An aspartate on a helix of DNA topoisomerase 2-binding protein 1 lay at the centre of the site studied here, its acidic side chain surrounded by leucines, prolines and tyrosines. The target was a segment of the primate protein, and the binder was an antibody Fv. All structures and changes in binding described below were computed, and none was measured.

Target sequence: GPLGSEAQSEKEEAPKPLHKVVVCVSKKLSKKQSELNGIAASLGADYRWSFDETVTHFIYQGRPNDTNREYKSVKERGVHIVSEHWLLDCAQECKHLPESLYPHTYNPK

Starting binder: VH: QVQLVQSGAEVKKPGSSVKVSCKASGGTFNIKGASWVRQAPGQGLEWMGGINLYYGTTNYAQKFQGRVTITADESTSTAYMELSSLRSEDTAVYYCARLIIFLRVLSFWGQGTLVTVSS VL: DIQMTQSPSSLSASVGDRVTITCRASQSIDYGLNWYQQKPGKAPKLLIYAASYLESGVPSRFSGSGSGTDFTLTISSLQPEDFATYYCQQGYSYPYTFGQGTKVEIK

Modelled complex:
Amino acid sequence: GPLGSEAQSEKEEAPKPLHKVVVCVSKKLSKKQSELNGIAASLGADYRWSFDETVTHFIYQGRPNDTNREYKSVKERGVHIVSEHWLLDCAQECKHLPESLYPHTYNPK
Amino acid sequence: QVQLVQSGAEVKKPGSSVKVSCKASGGTFNIKGASWVRQAPGQGLEWMGGINLYYGTTNYAQKFQGRVTITADESTSTAYMELSSLRSEDTAVYYCARLIIFLRVLSFWGQGTLVTVSS
Amino acid sequence: DIQMTQSPSSLSASVGDRVTITCRASQSIDYGLNWYQQKPGKAPKLLIYAASYLESGVPSRFSGSGSGTDFTLTISSLQPEDFATYYCQQGYSYPYTFGQGTKVEIK
């Protein structure tokens, strides 16, 4: 076929670890949003500055019975709610690590 | 493919020090956490200590406190372990291992560095 | 420090056998237990992390279970390449500690 139509220059590399992930960092973590969004992007994720229906992963830190209004609203949507440590470890390992190991209550010491 | 490459084997006299390096190569990552684990001939694995660059902390097993220093250089993706006041009992293979910082899992291990301490 | 006790210290089994190795922590470590395989002359290799998660590239005949203080590594159908020493390690709190190891020999 014509080279122009196949100029998909894609080097047939494996998908980046978080391709198809759309992150949104909680406003509670506002000072870290830019940094965490950048990390997500480097791993192939998209990001949103505010939560919407396209978000697959909400980055949050809080208590099990958290009363935070944003958290409660997001929890009803059934998306992954993970601590920022998930994103940091994913970046270090260049891997999509299991979300269940990083609940929003996770506080490694 | 990520690899951890350690410096070569060393023969040391009692009372001296050894510094072992561990360089991460391959892939696009930096070293934010590392542990050092040793294994004396015919023996099991013994955790010596580790470094966490997100918190800027080091932790050492009590047995090595005061004799071991673990450092890392993010710009070169290299971790270092220095053990001083060597004794014959320190003869072992010394491994570096990459720590998945927040899971606290030793995900990749270097090939090991034999340190022999003999008079 | 958290003591990790493995059982048995060694075992012999035939190809195809189901092998079970246990690890007990001296206090609760939640799910903070990892399993490693070490073949003679080689560095340890991560098999299982967080008690039950299989590391990428590890054959599915390996599985882990448990939480709290009692943990199990299972090899559902032992293969000749599984000859090795297996170590558990807690990553729950510093200092990290290893079990003493279980040597698996193929009959």

Residues were numbered sequentially along each chain, not by an antibody convention. H: and L: mark the binder's heavy and light chains, and residues without a prefix belong to the target.

In the starting model, the CDR-H3 backbone hydrogen-bonded to that aspartate, Asp89, through H:Ile101, H:Phe102 and H:Leu103. H:Arg98 formed a salt bridge with Glu93. The light chain covered Pro98 and Leu101, and L:Glu55 paired with Lys95. Each mutant was built on the running best, initially this design, and compared with it.

## Mutant 1: L:Y53V

After L:Y53V, the binder was predicted to bind about as before, and the mutation was not kept. In CDR-L2, L:Tyr53 had rested on Pro98 and Leu101 and hydrogen-bonded to Ser100. Valine reached only Leu101, and H:Ser107 also lost its hydrogen bond to Glu93. A small nonpolar contact with Leu101 apparently sufficed.

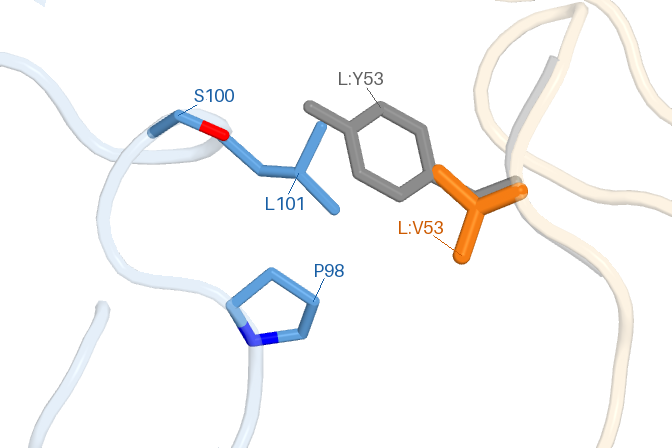
L:Y53V is shown beside Pro98, Ser100 and Leu101, with the old side chain gray, the new one orange and target residues blue. Only one of the repeated predictions is pictured each time, with dashes for its possible hydrogen bonds; only those that persist from model to model count as bonds in the text.

## Mutant 2: H:I100N

Much weaker binding was computed for H:I100N, which was discarded. H:Ile100, in CDR-H3, had lain against Asp89 and Glu93, whereas the asparagine mutant could not be placed reliably on the target. Although both neighbours are acidic, the position probably relied on nonpolar bulk against the helix, which a small amide supplies poorly.

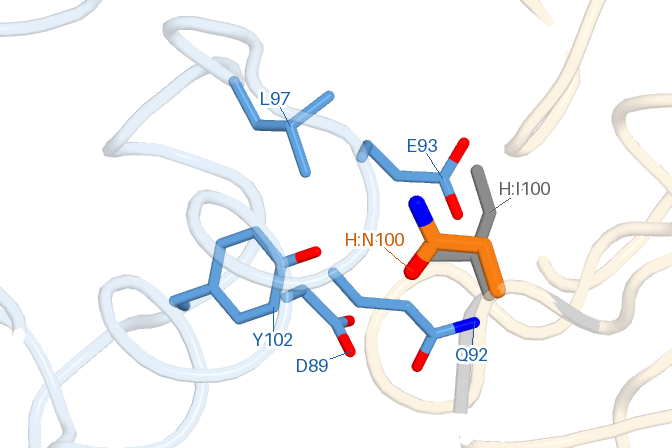
H:I100N is overlaid on the earlier pose, near Asp89, Gln92, Glu93, Leu97 and Tyr102.

## Mutant 3: L:Y53D

The predicted binding of L:Y53D was far weaker than that of the running best. No dependable binding arrangement emerged to replace the tyrosine's contacts with Pro98, Ser100 and Leu101. Since valine had been tolerated, loss of the ring was an unlikely explanation. More plausibly, a carboxylate was costly to bury against proline and leucine.

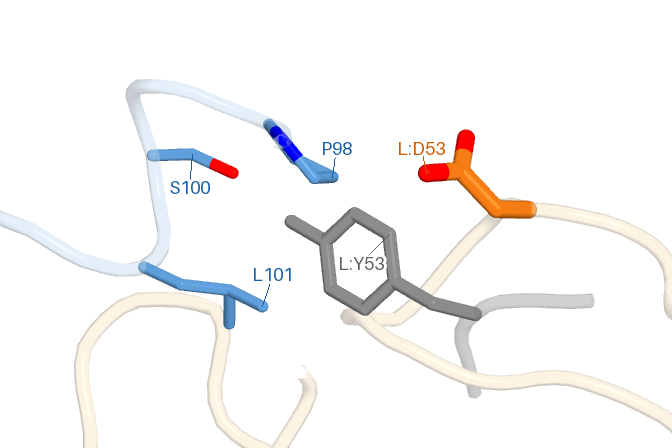
L:Y53D is shown with Pro98, Ser100 and Leu101.

## Mutant 4: H:I101P

Modelling placed H:I101P level with the running best, which stayed unchanged. Proline has no backbone NH, and the hydrogen bond from this CDR-H3 position to Asp89 gave way to packing against Gln92. H:Arg98 lost its bond to the Gln92 backbone, but the H:Lys32 backbone gained one to that residue. H:Tyr55 also met Pro108, and H:Phe102 packed against Tyr106. These gains may have offset the losses.

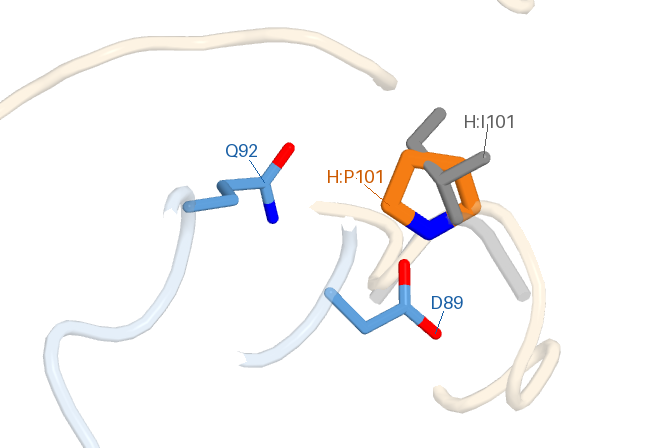
H:I101P is shown near Asp89 and Gln92, with the old binder overlaid on the new pose.

## Mutant 5: H:I100F

H:I100F was predicted to be affinity-neutral and was not carried forward. Phenylalanine kept the isoleucine's contacts with Asp89 and Glu93 and extended to Leu97. H:Ile101 gained packing against Leu88 and Gln92, and H:Phe102 against Tyr106, while H:Arg98 let go of Gln92. The position thus seemed to accept a larger hydrophobic residue without net benefit.

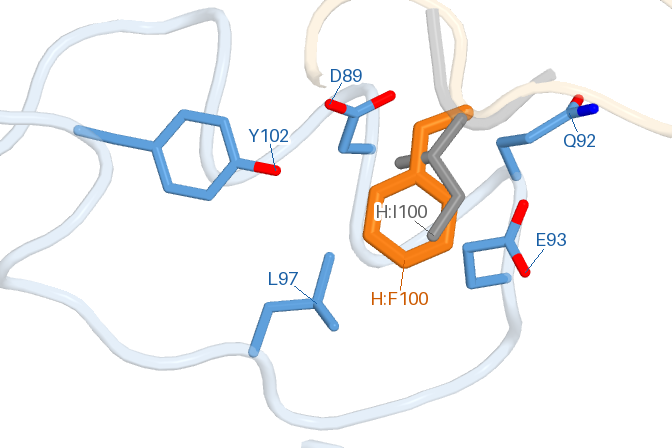
H:I100F is shown among Asp89, Gln92, Glu93, Leu97 and Tyr102.

## Mutant 6: H:F102N

With H:F102N, the binder was expected to bind far more loosely. The CDR-H3 phenylalanine had nestled among His85, Leu88, Asp89 and Pro108, with backbone hydrogen bonds to Asp89 and Tyr106. Asparagine kept those bonds, added another to Asp89 and touched Tyr106, but it left Leu88 and Pro108. The flanking H:Ile101 and H:Leu103 also lost their backbone bonds to Asp89. The new polar contact evidently could not replace a ring that filled this space and perhaps steadied the loop.

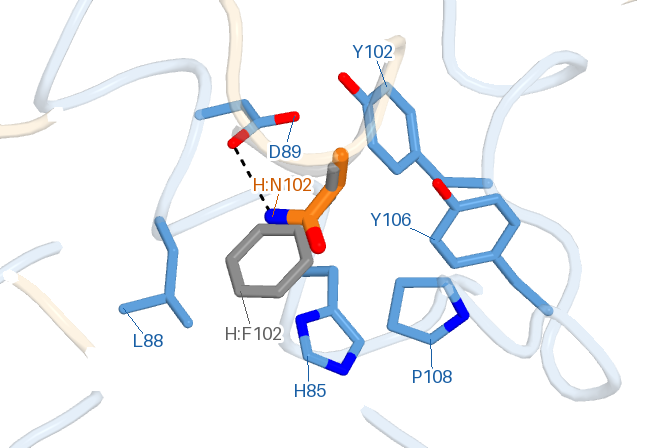
H:F102N is shown among His85, Leu88, Asp89, Tyr102, Tyr106 and Pro108.

## Mutant 7: H:I101Y

Weaker binding was computed for H:I101Y, and it was set aside. The isoleucine's backbone bond to Asp89 disappeared, and tyrosine only grazed Asp89 and Gln92. Proline had lost the same bond without penalty, so the difference may have been that the bulky tyrosine gained no packing in return.

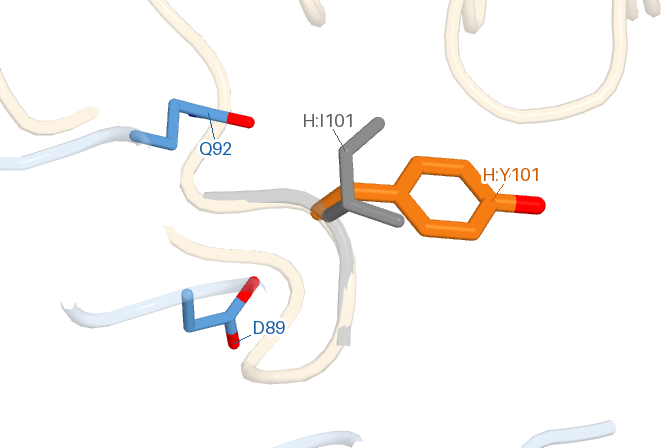
H:I101Y is shown beside Asp89 and Gln92.

## Mutant 8: H:R98L

For H:R98L, modelled binding was much weaker than that of the running best, and the complex had no reliable geometry. At the base of CDR-H3, the arginine had packed along Gln92 and Glu93, hydrogen-bonded to the Gln92 backbone and formed a salt bridge with Glu93. Leucine can make neither polar interaction. The salt bridge was probably the greater loss, because mutants 4 and 5 had tolerated losing the hydrogen bond.

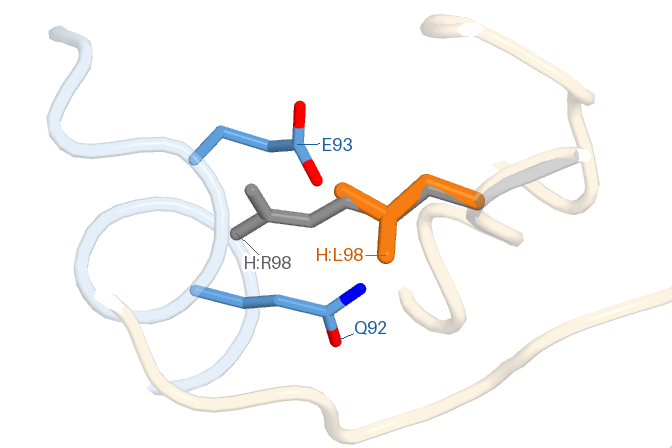
H:R98L is overlaid on the earlier pose, beside Gln92 and Glu93.

## Mutant 9: H:L99Y

The prediction put H:L99Y far below the running best, with no trustworthy placement on the target. H:Leu99 had engaged Gln92 only through a backbone hydrogen bond, so its contacts did not explain the result. The larger side chain may have disturbed the shape of CDR-H3 from within the binder.

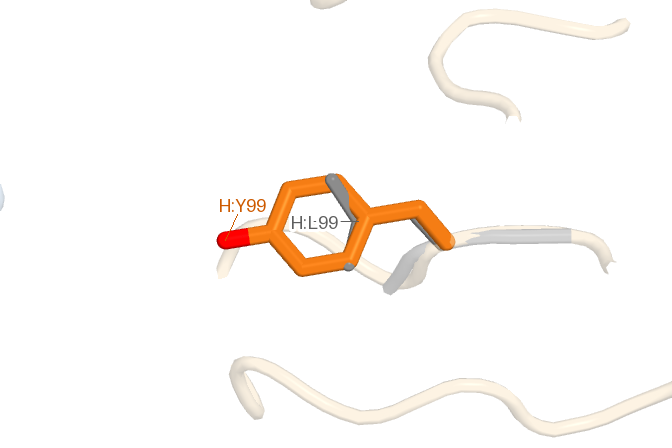
H:L99Y is overlaid on the earlier pose, with no target residue close enough to be drawn.

## Mutant 10: H:I100E

H:I100E was predicted to reduce affinity sharply. The binder adopted a different pose, in which the glutamate had no stable contact with the target. In the isoleucine's place, its negative charge would have faced Asp89 and Glu93, making repulsion a likely cause. Together with the asparagine and phenylalanine mutants, this suggested a preference for a hydrophobic residue.

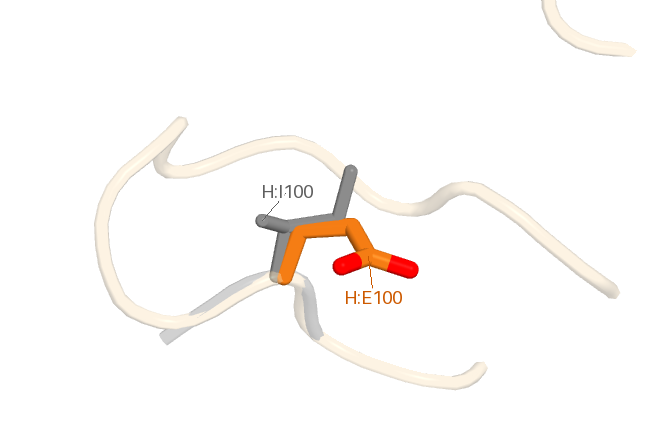
H:I100E is shown with the old binder overlaid on the new pose and no target residue close enough to be drawn.

## Mutant 11: H:L103K

After H:L103K, the binder was expected to bind much as before, and leucine was retained. Lysine preserved this CDR-H3 residue's backbone bond to Asp89 but exchanged packing on Leu101 and Tyr102 for a salt bridge with Glu93. Contact with Gln92 passed from H:Arg98 to H:Ile100, and the hydrogen bonds from H:Ile101 to Asp89 and H:Ser107 to Glu93 were lost. The new charge pair appeared to compensate and no more.

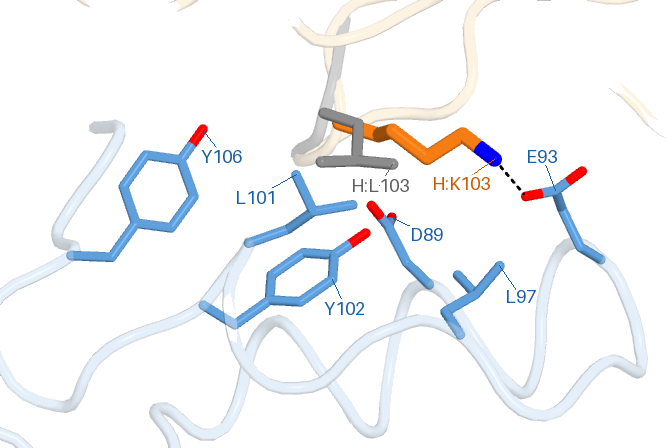
H:L103K is shown among Asp89, Glu93, Leu97, Leu101, Tyr102 and Tyr106.

## Mutant 12: H:F102L

Computation indicated weaker binding for H:F102L. Leucine still met His85 and Pro108, kept the backbone bond to Tyr106 and packed against Tyr102 and Tyr106, but it lost Leu88 and Asp89. The backbone bonds from H:Ile101 and H:Leu103 to Asp89 went too, as did the bond from H:Arg98 to Gln92, although H:Tyr55 reached Pro108. The penalty was milder than with asparagine, suggesting that hydrophobicity helped but the ring's size and shape also mattered.

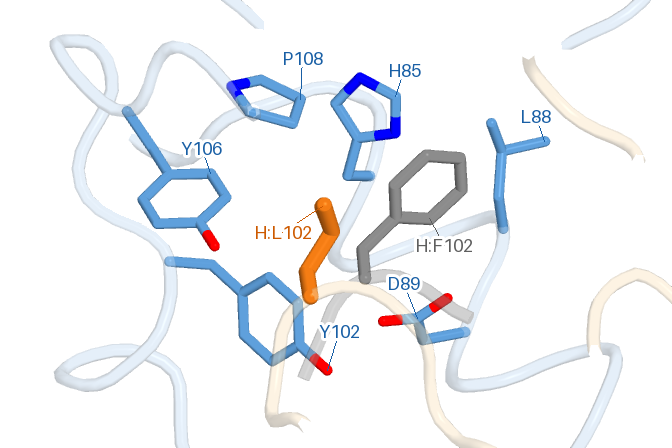
H:F102L is shown among His85, Leu88, Asp89, Tyr102, Tyr106 and Pro108.

## Mutant 13: H:Y55H

The predicted binding of H:Y55H was on par with that of the running best, so the mutation was not adopted. In CDR-H2, the tyrosine had only brushed His85 and Pro108. Histidine leaned on Lys109 instead, while H:Ile101 lost its backbone bond to Asp89. Either ring seemed acceptable at this edge of the interface.

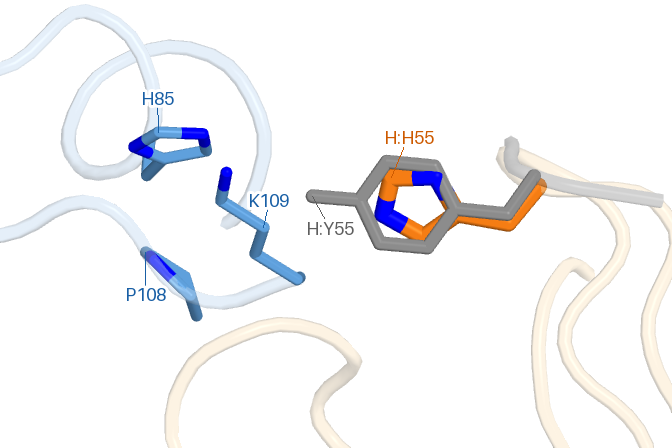
H:Y55H is shown near His85, Pro108 and Lys109.

## Mutant 14: L:Y53F

Modelling placed L:Y53F above the running best, and it was carried forward. Phenylalanine retained the packing on Pro98 and Leu101 and gave up only the hydrogen bond to Ser100. That bond may not have repaid the cost of removing water from the tyrosine hydroxyl. A nonpolar patch would account for the whole series, with aspartate disfavored, valine adequate and phenylalanine preferred.

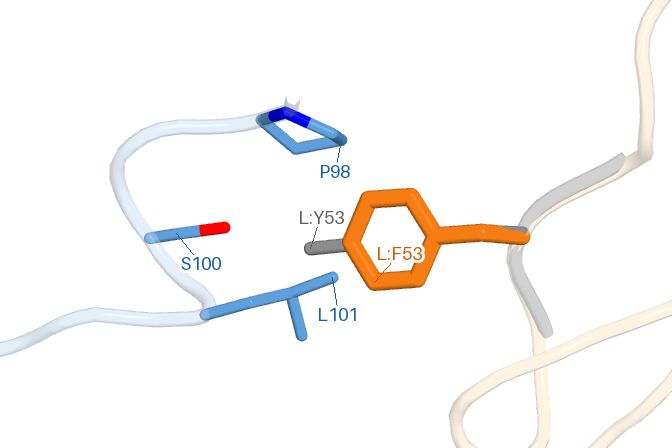
L:Y53F is shown beside Pro98, Ser100 and Leu101.

## Mutant 15: H:L103F

Added to the L:Y53F design, H:L103F was predicted to lower affinity severely and was dropped. Leucine had packed against Leu101 and Tyr102 while its backbone bonded to Asp89, but the phenylalanine mutant yielded no convincing pose. Because flexible lysine had been tolerated, the rigid ring was probably too broad for the space.

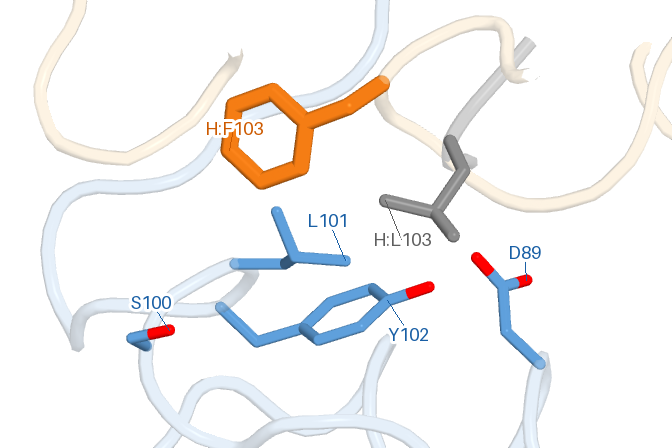
H:L103F is shown with Asp89, Ser100, Leu101 and Tyr102.

## Mutant 16: H:Y54H

With H:Y54H, the binder was predicted to bind about as well as before, and tyrosine stayed. This CDR-H2 residue had rested against Leu88, which the smaller histidine only skimmed. That contact apparently contributed little.

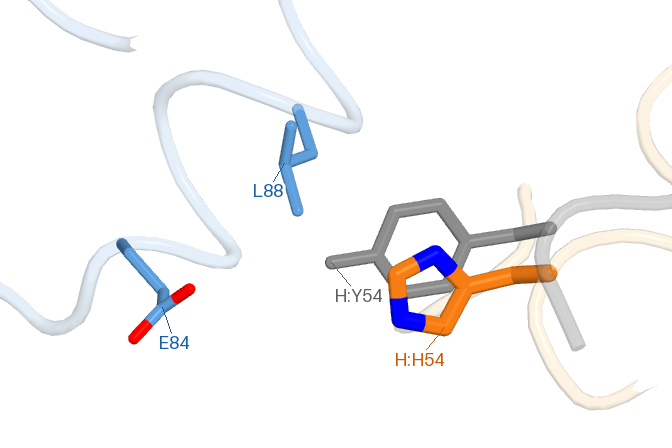
H:Y54H is shown near Glu84 and Leu88.

## Mutant 17: L:G32L

Tighter binding was computed for L:G32L, which joined L:Y53F in the running best. The CDR-L1 glycine had made no lasting target contact, and leucine came only lightly against Tyr106. However, the adjacent L:Tyr31 now packed on Leu101 and hydrogen-bonded to its backbone, and H:Ile101 packed on Gln92. The benefit was probably indirect, with the added side chain helping to position neighbouring residues.

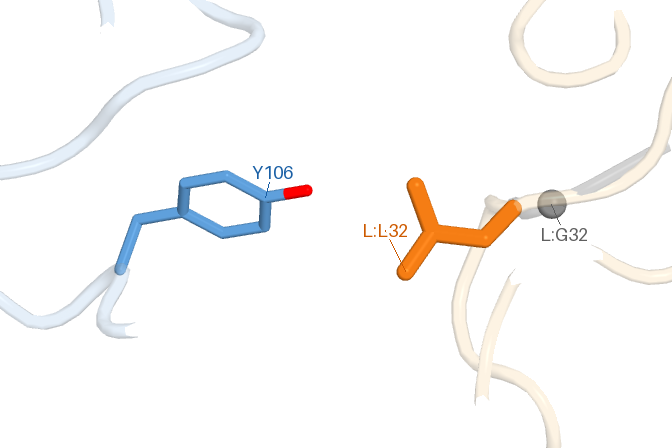
L:G32L is shown beside Tyr106.

## Mutant 18: H:L106A

For H:L106A, predicted binding was stronger than that of the running best, and the mutation was kept. Neither leucine nor alanine at this CDR-H3 position held a contact with the target. Elsewhere, the H:Asn30 backbone gained a hydrogen bond to Gln92, and H:Tyr55 bonded to the Pro108 backbone and packed on Lys109. The backbone bonds from H:Leu99 to Gln92 and H:Leu103 to Asp89 were lost. Removing bulk may have let the heavy-chain loops settle differently, although the contacts alone did not establish why this helped.

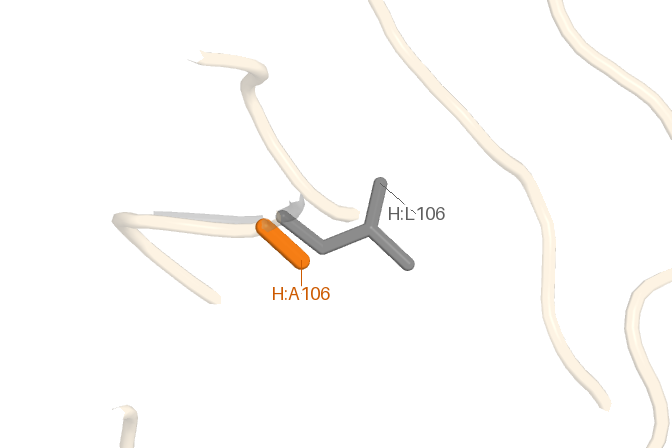
H:L106A is shown with no target residue close enough to be drawn.

## The resulting design and the target's preferences

The best design overall was L:Y53F/L:G32L/H:L106A. It was predicted to bind far better than the starting design, and its interface was modelled with confidence.

Final binder: VH: QVQLVQSGAEVKKPGSSVKVSCKASGGTFNIKGASWVRQAPGQGLEWMGGINLYYGTTNYAQKFQGRVTITADESTSTAYMELSSLRSEDTAVYYCARLIIFLRVASFWGQGTLVTVSS VL: DIQMTQSPSSLSASVGDRVTITCRASQSIDYLLNWYQQKPGKAPKLLIYAASFLESGVPSRFSGSGSGTDFTLTISSLQPEDFATYYCQQGYSYPYTFGQGTKVEIK

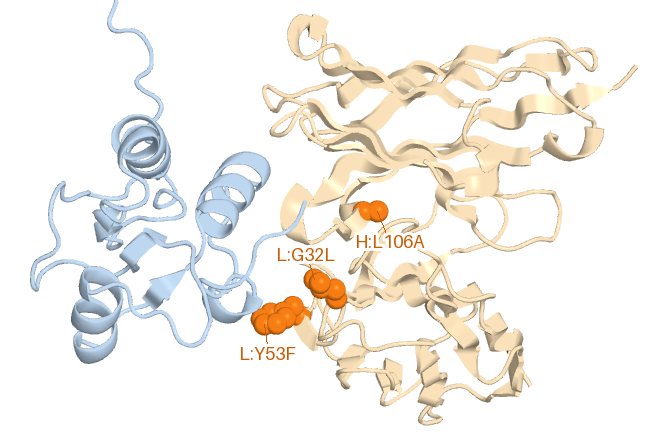
The final complex is shown with the target pale blue, the binder pale orange and the side chains that differ from the start as orange spheres.

The predictions favored a CDR-H3 that presented backbone to Asp89 and surrounded it with well-fitted hydrophobic side chains. They preferred phenylalanine at H:102, among His85, Leu88 and Pro108, and isoleucine or phenylalanine at H:100. Arginine was favored at H:98, opposite Glu93. H:103 accepted leucine or lysine, H:101 accepted isoleucine or proline, and H:54 and H:55 took histidine as readily as tyrosine.

In the light chain, the models favored a nonpolar ring at L:53 over Pro98 and Leu101. They also favored leucine at L:32 and alanine at H:106, both of which seemed to act through other residues. The salt bridge from L:Glu55 to Lys95 persisted but was not tested.

The predictions argued against acidic residues at H:100 and L:53, asparagine at H:100 and H:102, and leucine at H:98 and H:102. They likewise disfavored the larger aromatic rings tried at H:99, H:101 and H:103, where added bulk appeared to suit the interface poorly.